# Reading mutations in a nanobody against a DUF222 protein

The target is a DUF222 domain-containing protein from Actinomycetes, possibly a single domain of it. Its binding site spans strands, loops and helices, mixing hydrophobic and charged side chains.

Target sequence: MTIEEPQMPSARQIALANVVVDIERSAARIGWDHAPSLYALVHTSQLLAQPDLPEDIAQQIRKGWDGSEEHLSAVIQEDLREDDLEEVLGHLGWPEQVAGAAITVERLVVPPEVEDQAPEDPEEAIQFISNHPSRADVRLAVGALRTGESWCALRTKAFDSDDKVGQGTNLIPNLVDALLASLEPDVD

Starting nanobody (VHH): QVQLVESGGGLVQAGGSLRLSCAASGSISVIFYMGWYRQAPGKERELVAAIFKGGSTKYADSVKGRFTISRDNAKNTVYLQMNSLKPEDTAVYYCNFLILEDTSSGPKLYIYWGKGTPVTVSS

In silico complex, binder last:
Amino acid sequence: MTIEEPQMPSARQIALANVVVDIERSAARIGWDHAPSLYALVHTSQLLAQPDLPEDIAQQIRKGWDGSEEHLSAVIQEDLREDDLEEVLGHLGWPEQVAGAAITVERLVVPPEVEDQAPEDPEEAIQFISNHPSRADVRLAVGALRTGESWCALRTKAFDSDDKVGQGTNLIPNLVDALLASLEPDVD
Amino acid sequence: QVQLVESGGGLVQAGGSLRLSCAASGSISVIFYMGWYRQAPGKERELVAAIFKGGSTKYADSVKGRFTISRDNAKNTVYLQMNSLKPEDTAVYYCNFLILEDTSSGPKLYIYWGKGTPVTVSS
Repeated sequence: MTIEEPQMPSARQIALANVVVDIERSAARIGWDHAPSLYALVHTSQLLAQPDLPEDIAQQIRKGWDGSEEHLSAVIQEDLREDDLEEVLGHLGWPEQVAGAAITVERLVVPPEVEDQAPEDPEEAIQFISNHPSRADVRLAVGALRTGESWCALRTKAFDSDDKVGQGTNLIPNLVDALLASLEPDVD
Repeated sequence: QVQLVESGGGLVQAGGSLRLSCAASGSISVIFYMGWYRQAPGKERELVAAIFKGGSTKYADSVKGRFTISRDNAKNTVYLQMNSLKPEDTAVYYCNFLILEDTSSGPKLYIYWGKGTPVTVSS
């Protein structure tokens, strides 16, 4: 008998989901209208083993640690430009000790017919969508591990509270694919 | 594409009840929330109620205690039970879904609005 009926996620999947939710909640405390942000996901045990880690930082990390070897910490890298995010991720590589990567990004969502009506010029399309009364503003937090796991969190500006954040594994497949690609070993 | 079909509107006397429903059809991967907005003539569209994937709800203050939002996830359908109706509830009611839709180029996030169902509450 396999364990598929309880649908218990692995410890690794749980750790990824937790750190993605924490990233999204941290972005929510800052607010809206921010550039995309990139994070390295590292095992908390490996982070604590670094010899140059200040002790006050180490104590804060230990307080948040659940003791699991799969527990992940997010290390912010830098803000990114909103345009060309998938292309930028396609050129990234990560040191072997980085277990995964995550991003936060804000998006405008419209009905498909509104998308079809948008001008072909990208700048005109952005203005058309940004001004459309049918739009929704969302924040996405997306994380992926080298081992292939992913997690996404989605917050709407209209319903901006923690208990209204949607979650799932492959909600934003283009971003998930880009993160996974950045984590693959460079064969060239 | 996804289509939203609203039903249940109409004319009712004050103090009466109505139940609105809205069903989404099409290639749906995930529904993030389902909700109801309303718009009376000369007024801005306002939120009435919403229900989220995780089960939490939100209501406008003007309808708390009188209206109940619920859903049937197997049918991708949202309901609004409207009790103790007042003439001030007269409006066109629109359902609204935020959906991850399966498309030929992969899953894509869209917001949908229904065409609206009129509700008239007579005194």

Every structure and binding effect here, however plausible, is computed rather than measured. Residues are numbered sequentially along each chain, without an antibody scheme. Each variant is made from, and compared with, the best design so far, called the template.

## Aspartate in place of Leu109

Is this variant likely to gain or lose affinity for the target?

Result: It is predicted to lose a great deal. In the template, CDR3's Leu109 rests against the target's Val109 and Leu154. The variant has no reliable pose, probably because a charged carboxylate suits this hydrophobic patch poorly.

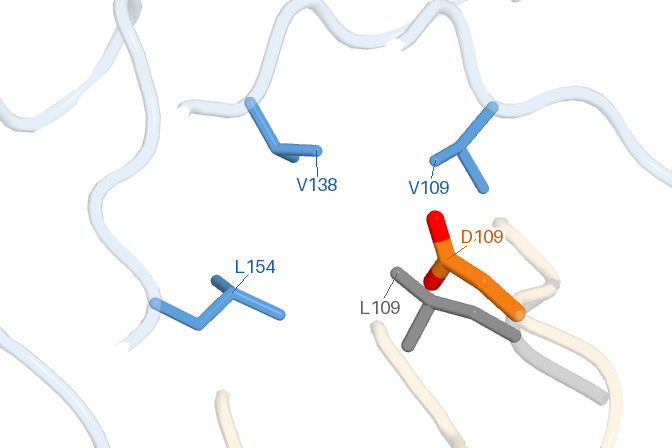
Aspartate (new, orange) in place of Leu109 (old, gray), overlaid on the template's pose, with target Val109, Val138 and Leu154 (blue). Here and below, any dashes link polar atoms that lie close in one sampled model; the description keeps to bonds found in a majority of the models.

## Isoleucine in place of Phe52, methionine in place of Ile111

What do these mutations do to the strength of the complex?

Result: They greatly weaken the modelled complex. CDR2's Phe52 normally meets target Phe159 and Lys164, while CDR3's Ile111 lies along target Val109, Val110 and Pro111. Both replacements are hydrophobic, yet the pose becomes uncertain, suggesting that shape matters at one or both positions.

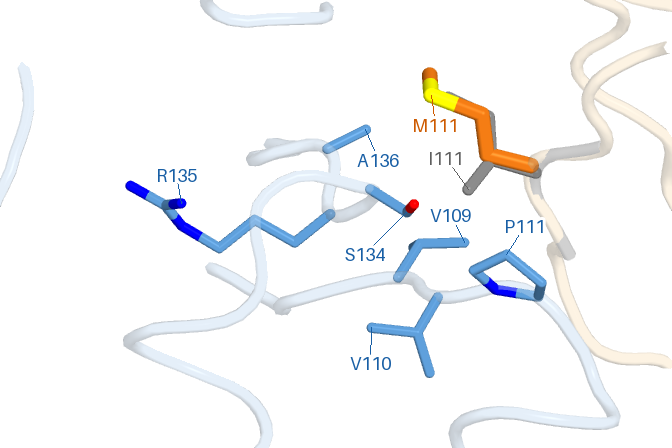
Methionine in place of Ile111, overlaid on the template's pose, with target Val109, Val110 and Pro111.

## Phenylalanine in place of Leu100

Does this variant outperform the template at binding?

Result: No, it is predicted to underperform. CDR3's Leu100 touches target Leu171, and phenylalanine adds target Leu154 and Ile172. However, binder Val30 and Phe32 lose target Leu171, and target Thr156 trades binder Tyr33 for Phe32. The rigid ring may displace its neighbors.

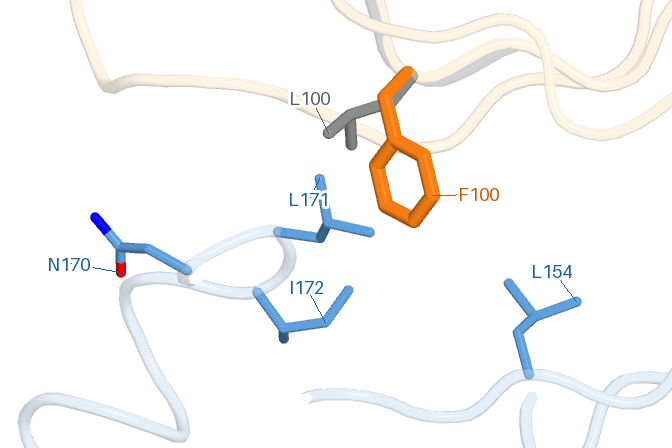
Phenylalanine in place of Leu100, with target Leu154, Leu171 and Ile172.

## Methionine in place of Lys58, phenylalanine in place of Tyr110

Is affinity likely to rise or fall?

Result: Predicted affinity falls sharply. In the template, CDR2's Lys58 lies against target Phe159 and Lys164, and CDR3's Tyr110 touches target Pro112 and hydrogen-bonds to Glu115. Phenylalanine lacks tyrosine's hydroxyl, which may explain why no dependable pose emerges, though either mutation could be responsible.

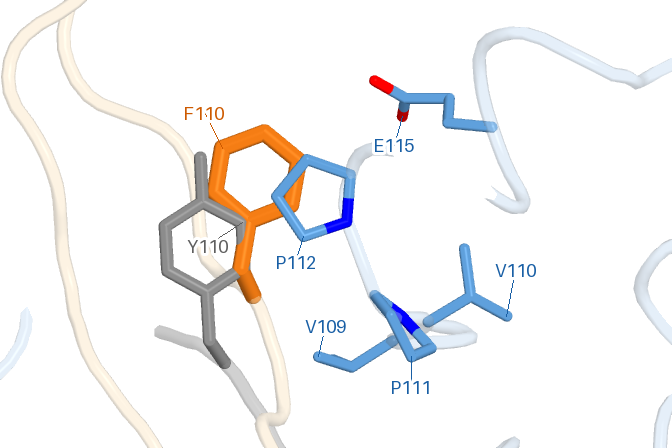
Phenylalanine in place of Tyr110, with target Pro112 and Glu115.

## Asparagine in place of Glu101

How does this mutation affect the strength of the complex?

Result: It is predicted to weaken it. CDR3's Glu101 only grazes target Pro112, and asparagine finds no lasting partner, so the contacts do not explain the loss.

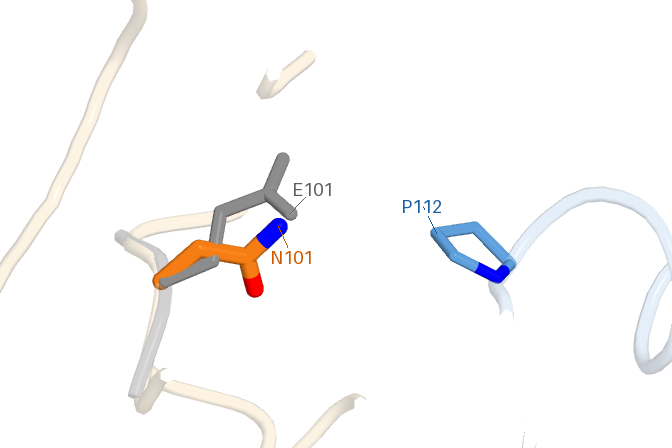
Asparagine in place of Glu101, with target Pro112.

## Asparagine in place of Tyr33 and Pro107, leucine in place of Lys53

Does this variant bind better than the template?

Result: Yes, it is predicted to, and it becomes the template. In CDR1, Asn33 exchanges tyrosine's packing against target Thr156 and Phe159 for a hydrogen bond to Thr156. In CDR2, where lysine merely brushes target Gln167, Leu53 settles on target Gly166 and Leu171. In CDR3, Asn107 keeps proline's contact with target Pro173 and adds a backbone hydrogen bond to Asn174.

Elsewhere, binder Leu98 reaches target Leu154. Binder Ile111 gains target Ala136 and swaps packing against target Val110 for a hydrogen bond between backbones. No single mutation can take the credit.

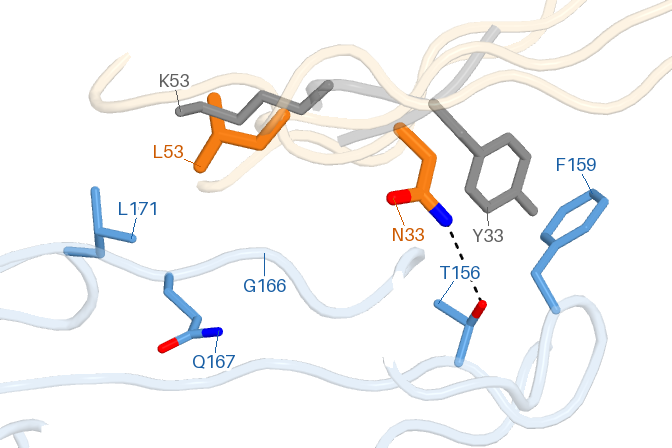
Asparagine in place of Tyr33 and leucine in place of Lys53, with target Thr156, Phe159, Gly166 and Leu171.

## Proline in place of Tyr110, leucine in place of Ile111

Is this variant likely to gain or lose affinity?

Result: A large loss is predicted, with no trustworthy pose. Proline cannot reproduce Tyr110's hydrogen bond to target Glu115, and it may distort the backbone where binder Ile111 pairs with target Val110. Leucine may also fit differently against target Val109 and Ala136.

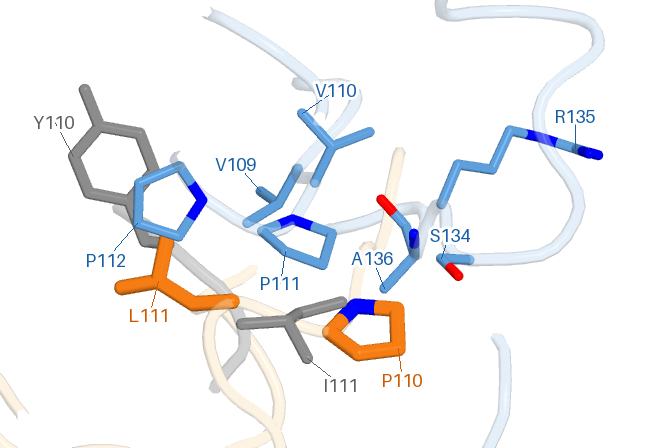
Proline in place of Tyr110 and leucine in place of Ile111, overlaid on the template's pose, with target Val110, Pro112 and Ala136.

## Methionine in place of Leu100

What does this mutation do to the complex's strength?

Result: It strengthens the modelled complex and is carried forward. In this template Leu100 only skims target Leu171, Ile172 and Pro173, whereas methionine nestles against Ile172. Binder Val30 regains target Leu171, although binder Asn33 loses its hydrogen bond. A flexible chain may fit where phenylalanine's ring does not.

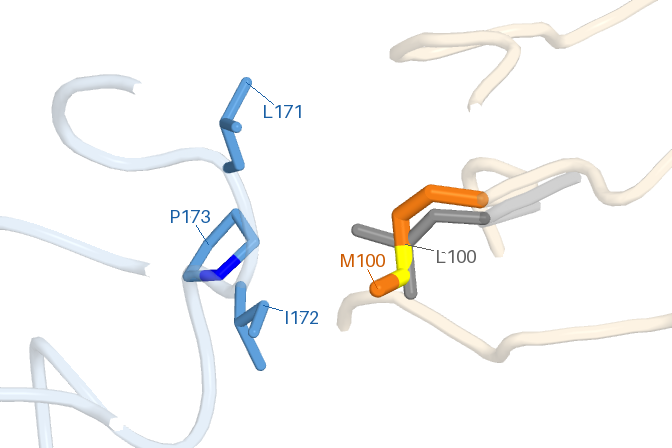
Methionine in place of Leu100, with target Leu171, Ile172 and Pro173.

## Tyrosine in place of Leu98, alanine in place of Tyr112

Does this variant outperform the template?

Result: No, its predicted binding is far poorer and its placement uncertain. In the template's CDR3, Leu98 contacts target Leu154 and Tyr112 covers target Pro112. Tyrosine may crowd the first site, while alanine may leave the second bare.

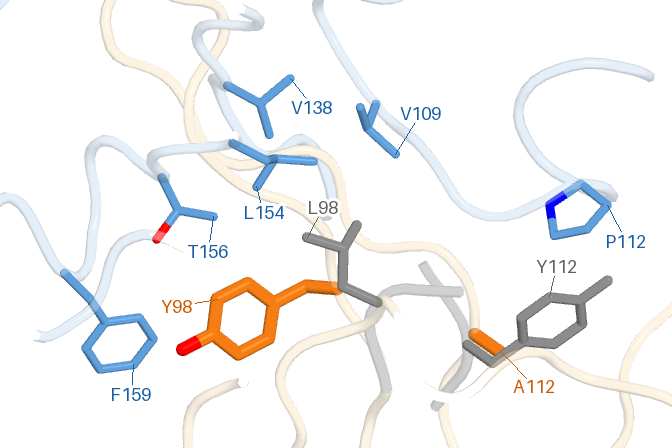
Tyrosine in place of Leu98 and alanine in place of Tyr112, overlaid on the template's pose, with target Pro112 and Leu154.

## Leucine in place of Phe52, glutamate in place of Ser56, valine in place of Leu109

Should affinity be expected to rise or fall?

Result: It is expected to fall steeply, and no convincing pose appears. The mutations remove an aromatic ring beside target Phe159, put a negative charge where CDR2's Ser56 hydrogen-bonds to target Asp163's backbone, and shorten the side chain reaching target Val109 and Leu154. Any of these could contribute.

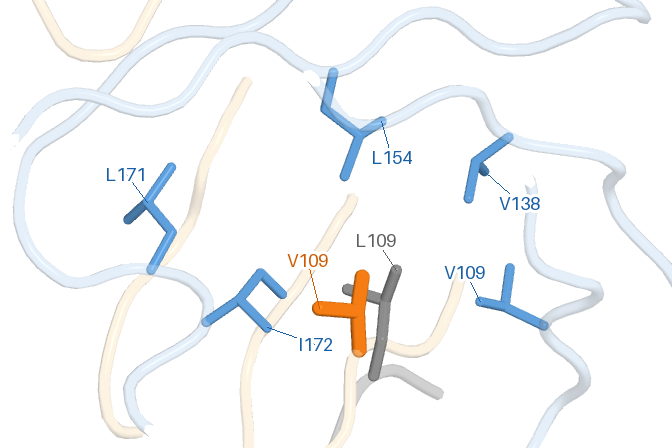
Valine in place of Leu109, with target Val109, Val138 and Leu154.

## Valine in place of Asn107, phenylalanine in place of Tyr110, leucine in place of Ile111

What happens to the strength of the complex?

Result: Its computed strength drops greatly, leaving the pose unresolved. The original CDR3 residues hydrogen-bond to target Asn174, Glu115 and Val110, respectively. The missing tyrosine hydroxyl is again a suspect, but so is leucine at binder position 111, and neither is tested alone.

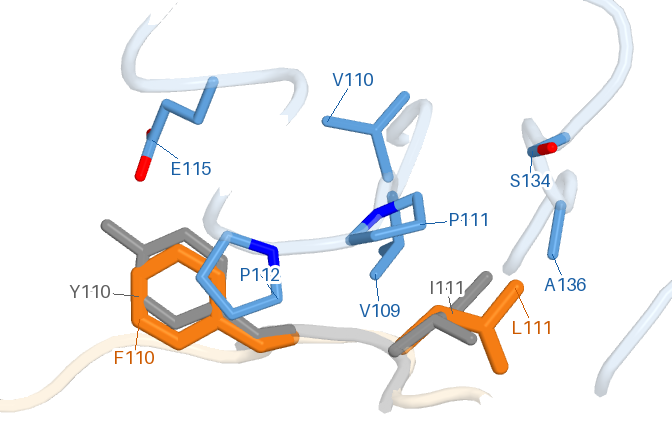
Phenylalanine in place of Tyr110 and leucine in place of Ile111, with target Val110, Pro112 and Glu115.

## Glycine in place of Ser105

Does this variant beat the template at binding?

Result: No, they are predicted to perform alike, so serine stays. Neither residue at this CDR3 position makes lasting contact with the target, which probably explains the tolerance.

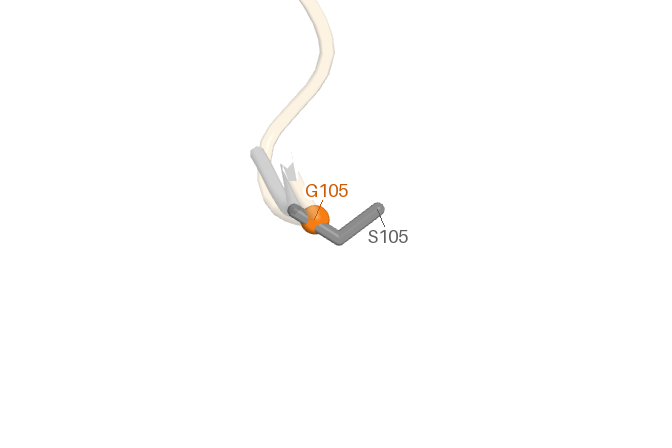
Glycine in place of Ser105, with no target residue near enough to draw.

## Leucine in place of Ser29, glutamate in place of Lys58

Is this variant likely to gain or lose affinity?

Result: It is predicted to gain, and it becomes the template. CDR1's Ser29 has no consistent partner, whereas leucine reaches target Pro173. Glu58 keeps lysine's packing against target Phe159 and Lys164 and adds a salt bridge to Lys164, pairing opposite charges instead of like ones. Either mutation, or both, may help.

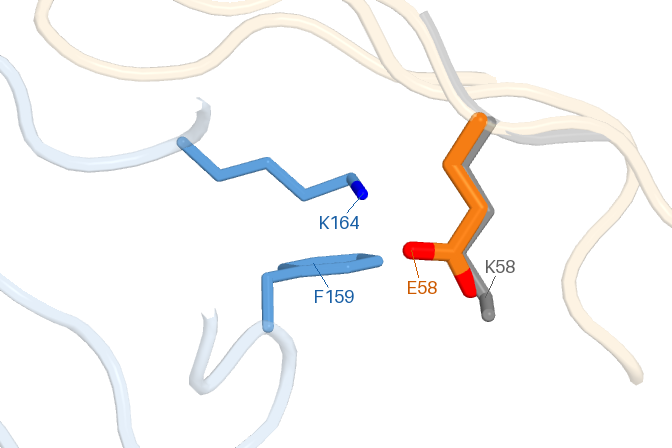
Glutamate in place of Lys58, with target Phe159 and Lys164.

## Threonine in place of Leu53

What does this mutation do to the strength of the complex?

Result: It is predicted to weaken it severely. Leu53 sits on target Gly166, while threonine scarcely reaches target Val165, Gly166 and Gln167. Binder Leu29 also loses target Pro173, and binder Ile111 trades target Ala136 for Pro111. Glycine leaves the backbone exposed, and leucine probably covers it better than short threonine or charged lysine.

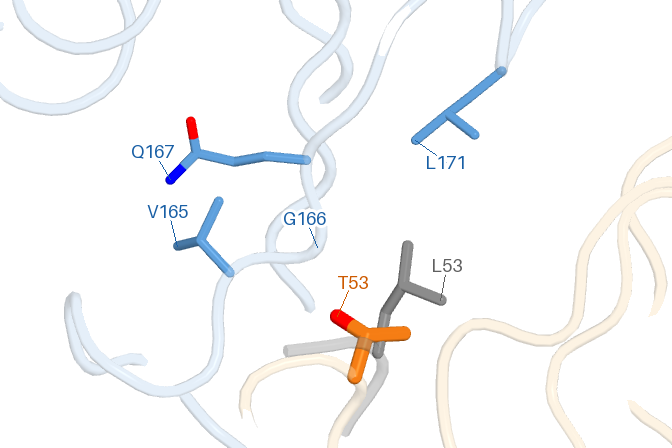
Threonine in place of Leu53, with target Val165, Gly166 and Gln167.

## Serine in place of Phe32, leucine in place of Phe52 and Tyr112

Does this variant outperform the template at binding?

Result: No, it is predicted to fall far short, with no settled pose. It gives up the rings of CDR1's Phe32 against target Leu154 and Leu171, binder Phe52 against target Phe159 and Lys164, and binder Tyr112 against target Pro112. Lost packing is a likely cause, but the effects cannot be separated.

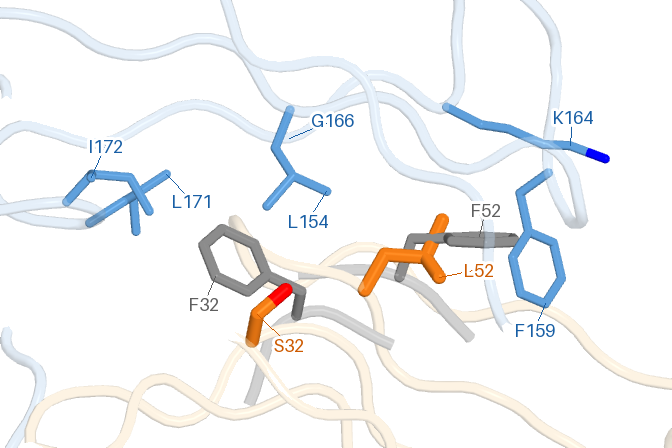
Serine in place of Phe32 and leucine in place of Phe52, with target Leu154, Phe159, Lys164 and Leu171.

## What this target wants from a binder

The best design carries Leu29, Asn33, Leu53, Glu58, Met100 and Asn107. Its interface is modelled with confidence, and it is predicted to bind far better than the starting nanobody.

Final sequence: QVQLVESGGGLVQAGGSLRLSCAASGSILVIFNMGWYRQAPGKERELVAAIFLGGSTEYADSVKGRFTISRDNAKNTVYLQMNSLKPEDTAVYYCNFLIMEDTSSGNKLYIYWGKGTPVTVSS

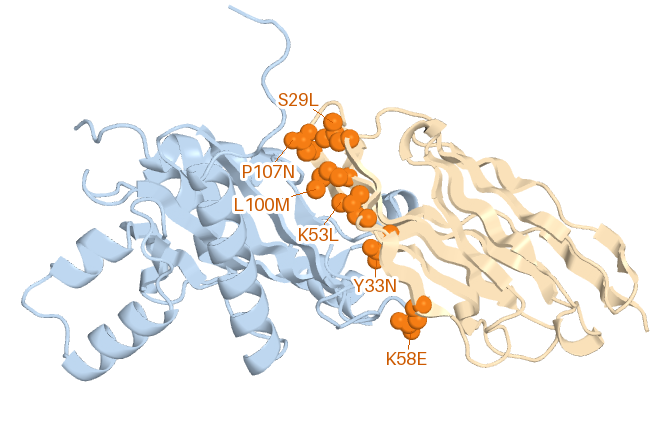
The final complex, with the target pale blue, the binder pale orange and side chains that differ from the start as orange spheres.

The predictions favor hydrophobic cover for target Val109, Leu154 and Leu171 through Pro173, supplied by binder Leu29, Val30, Phe32, Leu98, Met100 and Leu109. Single mutations give the clearest support to Leu109, to flexible Met100, and to Leu53 over target Gly166.

Combined mutations suggest, less firmly, keeping the binder's aromatic Phe52 and acidic Glu58 beside target Phe159 and Lys164. They also favor binder Tyr110 and Tyr112 around target Pro112, and preserving the hydrogen bonds from binder Ser56, Asn107, Tyr110 and Ile111 to target Asp163, Asn174, Glu115 and Val110, respectively.

In the binder, the predictions argue against a negative charge at 109, a rigid ring at 100, a short polar side chain at 53 and asparagine at 101. They also call for caution with seemingly conservative swaps at 52 and 109 through 112, since every variant that alters those positions fares far worse.